The site on the DUF596 domain-containing protein from Rhizobium posed a mixed chemical problem. Aromatic and aliphatic side chains lay among acidic ones, so a binder had to cover nonpolar surface without stranding carboxylates away from water or a polar partner.

Target sequence: MKKQWEEIVELSEFWAFNGLWMFIRDEYKNFSEARKVFLGIVEELLAHGRIKLSKRGALLESSVIEQISLLEQALPVDRREMVFGSAAASSSLPGQIEDFDQMAEDAKIAEESLWFFREECPAGVVWIRDDGSEEWT

Starting 63-residue minibinder: MNEARLLAILARLEELGGIDPKAVESIVRYLLYRYGDPDKTLEELREEVEDPFEKVIEALERR

Backbone model:
Amino acid sequence: MKKQWEEIVELSEFWAFNGLWMFIRDEYKNFSEARKVFLGIVEELLAHGRIKLSKRGALLESSVIEQISLLEQALPVDRREMVFGSAAASSSLPGQIEDFDQMAEDAKIAEESLWFFREECPAGVVWIRDDGSEEWT
Amino acid sequence: MNEARLLAILARLEELGGIDPKAVESIVRYLLYRYGDPDKTLEELREEVEDPFEKVIEALERR
């Protein structure tokens, strides 16, 4: 795993997926790039047994490849879809002119991060400690 | 960073029509990383936000 990705994981470890998204967005301002980084990090964490994915209190049993495909199919392709839903992805965002104030940026990525708690999100994260114990988020 | 900035961010999050406590917990942790003491360990940061719902209420009451 890239050193930069490992630093992000260390900041996010043992918290819900929305935290991981926020730390990624802090480093990757372009949404499409951040989306690819999120999927890449999750794939590496799954492949190395550092996380498992869950849905409705149960661990997913599919392969790593199938679980990443599930996430990729569900993860919004732009901020508009992530914040307002898939129907809004085909329309203009009202009044989204950026003020480059850092606090405004933090609010925007916090808004995006709520997607991980919506019905459209197919899975949550379970972190696996070095002793094999599980941290359910 | 000061409490006024944190309160403004939390107030904006509440305008989104209710927030899962676990989502709030992660958001508060990120904000403490950005605006809190950067020398704290991840474990120390987690301990500071073990009741993020209570911290949100406290922040609103100070406005």

The binder had three helices, and the second made most of the initial contacts. Each mutant was built on and compared with the best design so far, the incumbent. All structures and effects were computed, and none was confirmed by experiment.

## Mutant 1

R5H + E25L + L42Y ranked worse than the start. Binder R5 had rested on target M103, L42 had lain against target E10 and L11, and E25 had grazed target W15. The mutant could not be placed reliably, so the responsible substitution remained unknown.

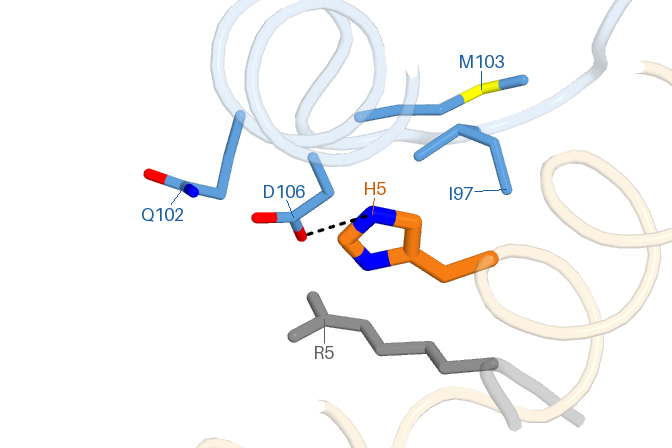
R5H near target I97, Q102, M103 and D106, with the old side chain gray, the new one orange and target residues blue. These views use one predicted model apiece and draw its polar contacts as dashes; the text goes by what most predictions agree on, which may be fewer bonds.

## Mutant 2

E25K + S26E brought a large predicted loss. Binder S26 had hydrogen-bonded to target N18, and a longer, charged glutamate may have fitted that spot poorly. With no trustworthy pose, this was only an inference.

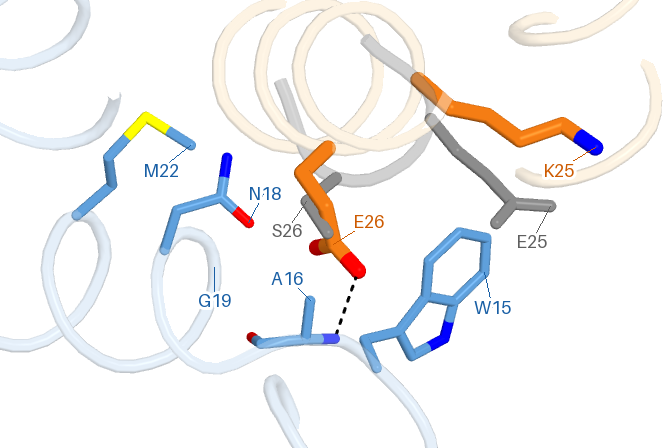
S26E and E25K beside target W15, A16, N18, G19 and M22.

## Mutant 3

A8K + E25K + S26D also ranked far worse. Binder A8 had only brushed target M103, and the new pose was again uncertain. The shorter acid at position 26 offered no rescue, but both acids had come with E25K, leaving their effects entangled.

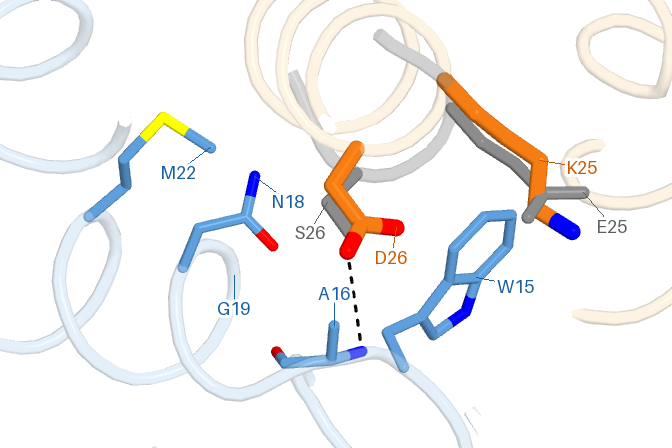
S26D and E25K beside target W15, A16, N18, G19 and M22.

## Mutant 4

K22R + R29F was predicted to be severely damaging. Binder K22 had lain on target F117 and T137, hydrogen-bonding to the latter's backbone. Binder R29 had covered target W15 and F23 and bonded to the L11 backbone. No dependable pose showed what replaced these contacts.

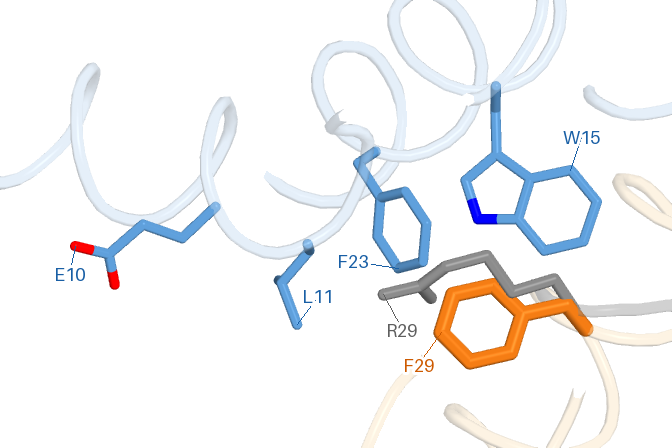
R29F near target E10, L11, W15 and F23.

## Mutant 5

E15L + R29F ranked better and became the incumbent. Binder F29 gave up the backbone hydrogen bond but stayed against target W15 and F23, plausible partners for an aromatic ring. Binder position 15 made no lasting contact with either side chain. Elsewhere, binder R5 gained a salt bridge to target D101, while I9 and L13 reached target A107 and E111. This cast suspicion on K22R in the previous mutant, although E15L might have compensated here.

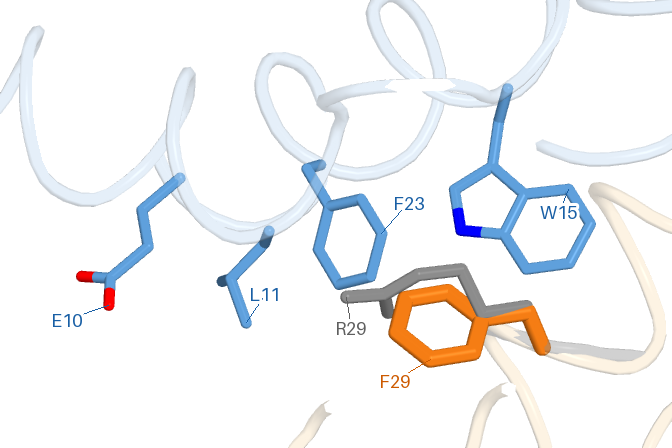
R29F among target E10, L11, W15 and F23.

## Mutant 6

Y30F + L42I was predicted to be tolerated, ranking about level, and was not kept. Binder F30 retained the packing against target M22, F23, D26 and D106 but lost both hydrogen bonds to the aspartates. I42 met target E10 and L11 as leucine had. The ring at position 30 therefore seemed more important than its hydroxyl.

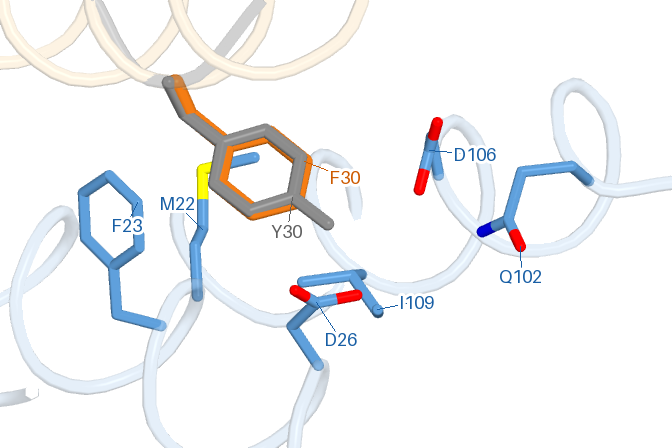
Y30F among target M22, F23, D26, Q102, D106 and I109.

## Mutant 7

S26P + L31F + R34K gave a predicted gain, and all three were carried forward. Binder P26 traded serine's hydrogen bonds to target A16 and N18 for packing on W15, N18 and G19, suggesting that a compact side chain mattered more than a polar one. Binder F31 extended leucine's contact with target D106 to M103. K34 formed salt bridges to both target D26 and D106, where arginine had bridged only D26, though it approached the like-charged target K29. No single substitution could be credited.

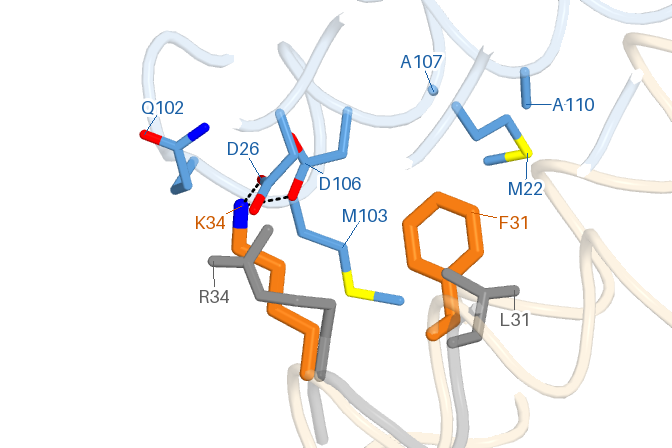
R34K and L31F near target M22, D26, Q102, M103, D106, A107 and A110.

## Mutant 8

A4E + L16A ranked worse. Binder L16 had packed against target L93 and E111, which alanine no longer reached, while position 4 stayed out of contact. Binder R5 and I9 also left target M103, and the salt bridge to D101 disappeared. The first helix may have been less well seated.

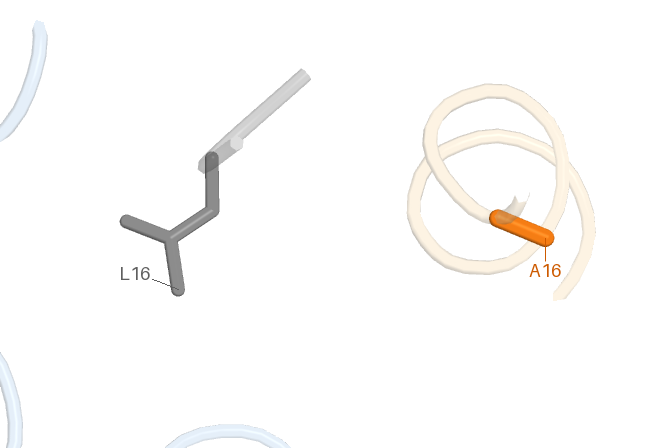
L16A, with the old binder laid onto the new pose and no target residue close enough to draw.

## Mutant 9

L7I + G17H was predicted to be advantageous and became the incumbent. Where glycine had made no steady contact, binder H17 hydrogen-bonded to target E111 and packed on E111 and L114. Imidazole can offer both a donor and a flat face, which suited this acid beside a leucine. Binder position 7 remained off the interface, making H17 the likelier contributor.

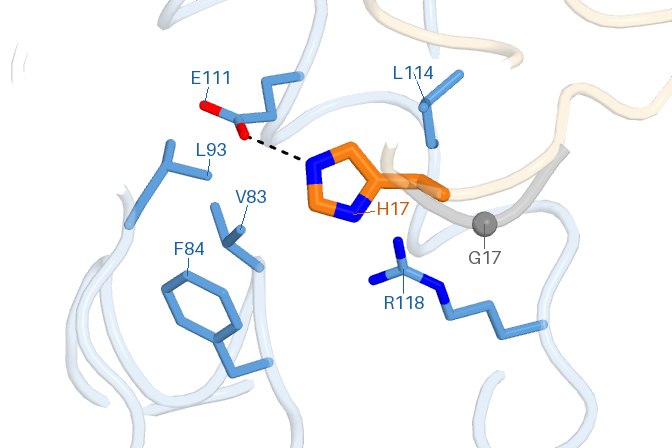
G17H near target V83, F84, L93, E111, L114 and R118.

## Mutant 10

K22P alone produced a predicted loss. Proline still touched target F117, but binder R5 and I9 left target M103, R5 switched from target D101 to D106, and binder R12 moved onto target M103 and E111. The substitution apparently shifted the first helix, perhaps by constraining the backbone early in the second.

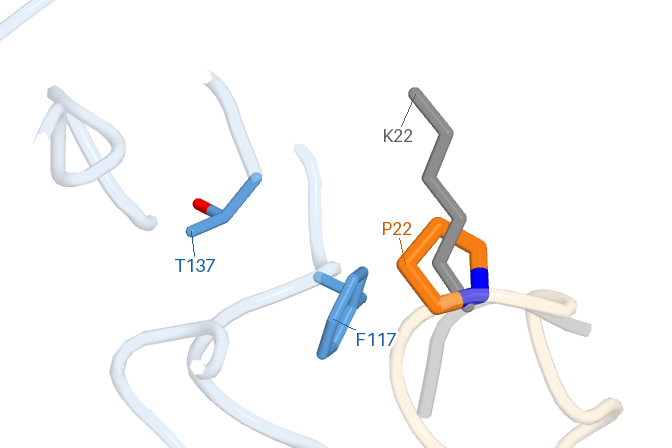
K22P beside target F117 and T137.

## Mutant 11

K22Y + R46L ranked far below the incumbent. Binder Y22 kept the contact with target F117. L46 still met target W15 but could not replace arginine's hydrogen bonds to the backbone of target E10 and E13. Losing that anchor was a plausible cause, although every mutant replacing K22 had also fared poorly.

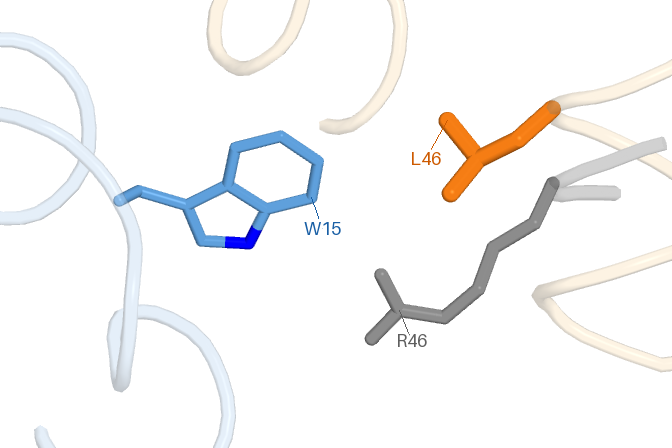
R46L beside target W15, with the old binder laid onto the new pose.

## Mutant 12

For R5Y + R12Q + F29R, the predicted loss was large. Binder Y5 packed on target F100 and M103 but forfeited the D101 salt bridge. Q12 only skimmed target A88, S91 and L93, where arginine had held no steady contact. Binder R29 regained its bond to the target L11 backbone and kept W15, but lost F23. Either the missing salt bridge or the reduced aromatic packing could have mattered.

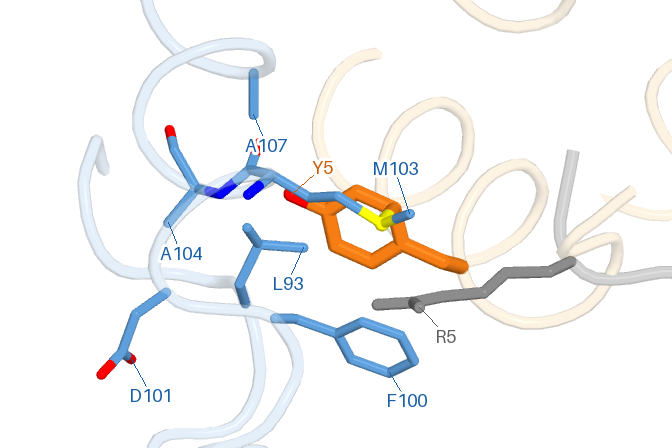
R5Y near target L93, F100, D101, M103, A104 and A107.

## Mutant 13

L13K + A23N + F31K ranked far worse. Binder L13 had packed on target A110 and E111, A23 on F117, and F31 on M103 and D106. All three nonpolar side chains became polar, and burying them may have been costly despite the nearby acids. The pose was too uncertain to tell.

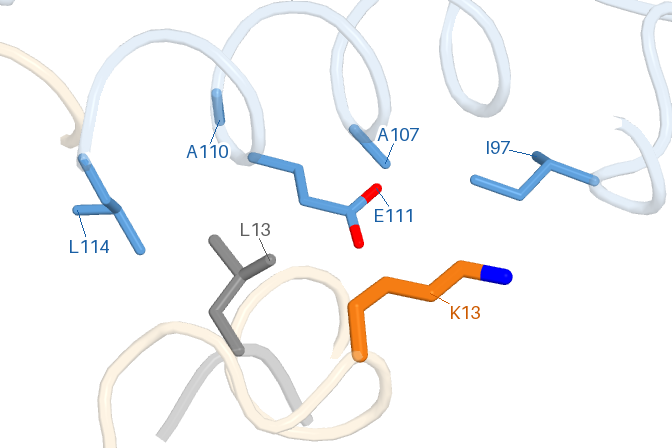
L13K near target I97, A107, A110, E111 and L114.

## Mutant 14

R5G + L13I was predicted to be strongly damaging. Glycine removed the binder's R5 contacts with target D101 and M103, and I13 did not maintain leucine's hold on target A110 and E111. Binder H17 also lost target E111. Both glycine and β-branched isoleucine favor helices less than the residues they replaced, which may have further unsettled the first helix.

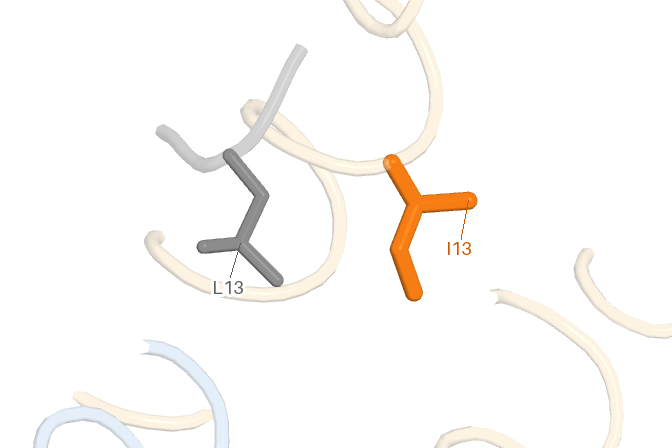
L13I, with the old binder laid onto the new pose and no target residue near enough to draw.

## Mutant 15

E25K by itself ranked better and was retained. Both side chains lay on target W15, so the contacts did not explain the gain. Lysine may have suited the indole ring or the acidic target better. This pointed to the acids at binder position 26 as the likelier problem in mutants 2 and 3, though the background had since changed.

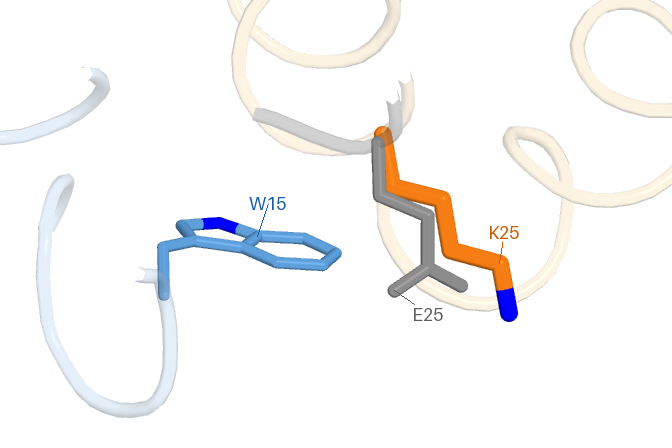
E25K beside target W15.

## Mutant 16

A large predicted loss followed L16V + Y33R + K34Y. Binder Y34 packed on target F23 and D26 and hydrogen-bonded to D26, but both of lysine's salt bridges were gone. R33 put a charge against the nonpolar target L11 and F23, formerly covered by tyrosine. Binder V16 met target Q96 instead of grazing E111, and R5 and I9 again left target M103. The causes could not be separated.

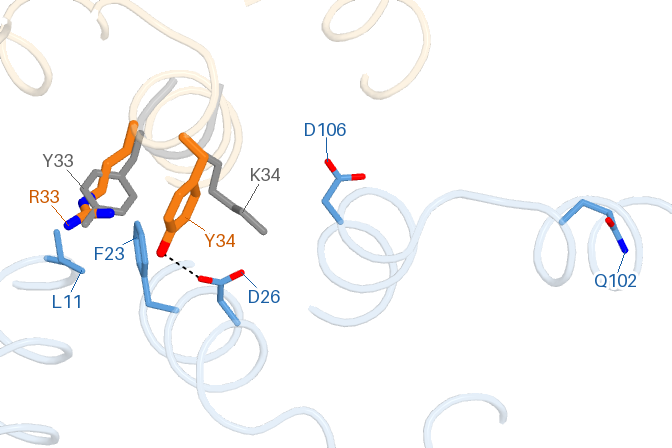
K34Y and Y33R near target L11, F23, D26, Q102 and D106.

## Mutant 17

Y33W + I57M was predicted to be advantageous, and the pair was carried forward. Binder W33 kept the contacts with target L11 and F23 and added D26, on which binder K34 no longer packed. Position 57 made no steady target contact before or after. Broader coverage by the indole was the more direct explanation, though it was not isolated.

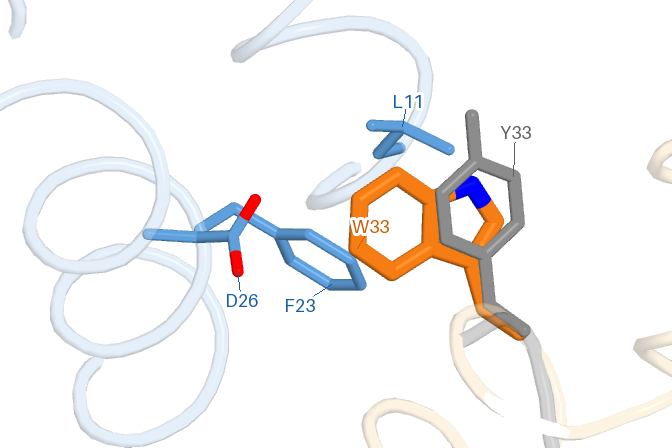
Y33W against target L11, F23 and D26.

## Mutant 18

The reversion H17G ranked worse. It removed the hydrogen bond to target E111 and the packing on E111 and L114. As a single substitution, it supported the histidine's own contribution to the gain in mutant 9.

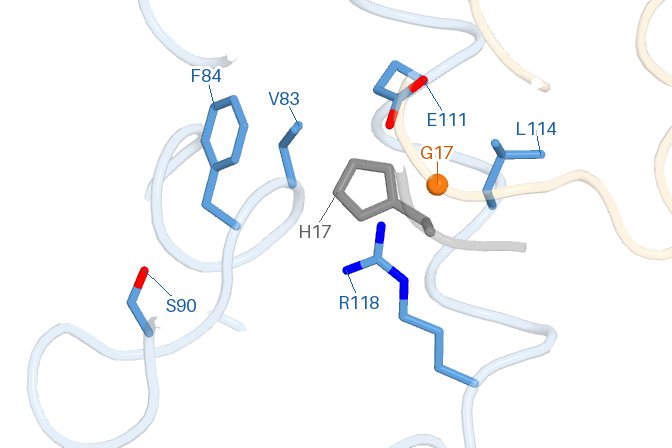
H17G near target V83, F84, S90, E111, L114 and R118.

## The final design and the target's preferences

Mutant 17 was the overall best. It ranked far better than the start, had a confidently predicted interface, and carried L7I + E15L + G17H + E25K + S26P + R29F + L31F + Y33W + R34K + I57M.

Final sequence: MNEARLIAILARLELLHGIDPKAVKPIVFYFLWKYGDPDKTLEELREEVEDPFEKVMEALERR

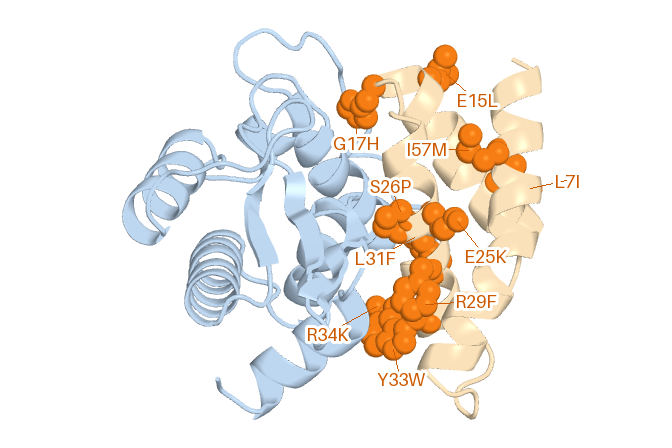
The whole final complex, with the target pale blue, the binder pale orange and side chains that differ from the start as orange spheres.

The predictions favored an aromatic face on the binder's second helix: F29, Y30, F31 and W33 covered target L11, W15, M22, F23 and M103. Nearby, they favored compact residues at binder positions 23 and 26, beside target N18, and lysine over glutamate at 25, against target W15.

Around that core, the favored designs supplied partners for the target's acids and backbone. Binder K34 bridged target D26 and D106, R5 paired with D101, H17 bonded to E111, and R46 reached the backbone of E10 and E13. Nonpolar binder I9 and L13 seated the first helix along target M103, A107, A110 and E111.

The predictions argued against acids at binder position 26, replacing K22, shortening L16, putting charges at 13, 31 or 33, and removing the cations at 5, 34 or 46. Most of these warnings came from combined substitutions; only the losses from K22P and H17G were isolated.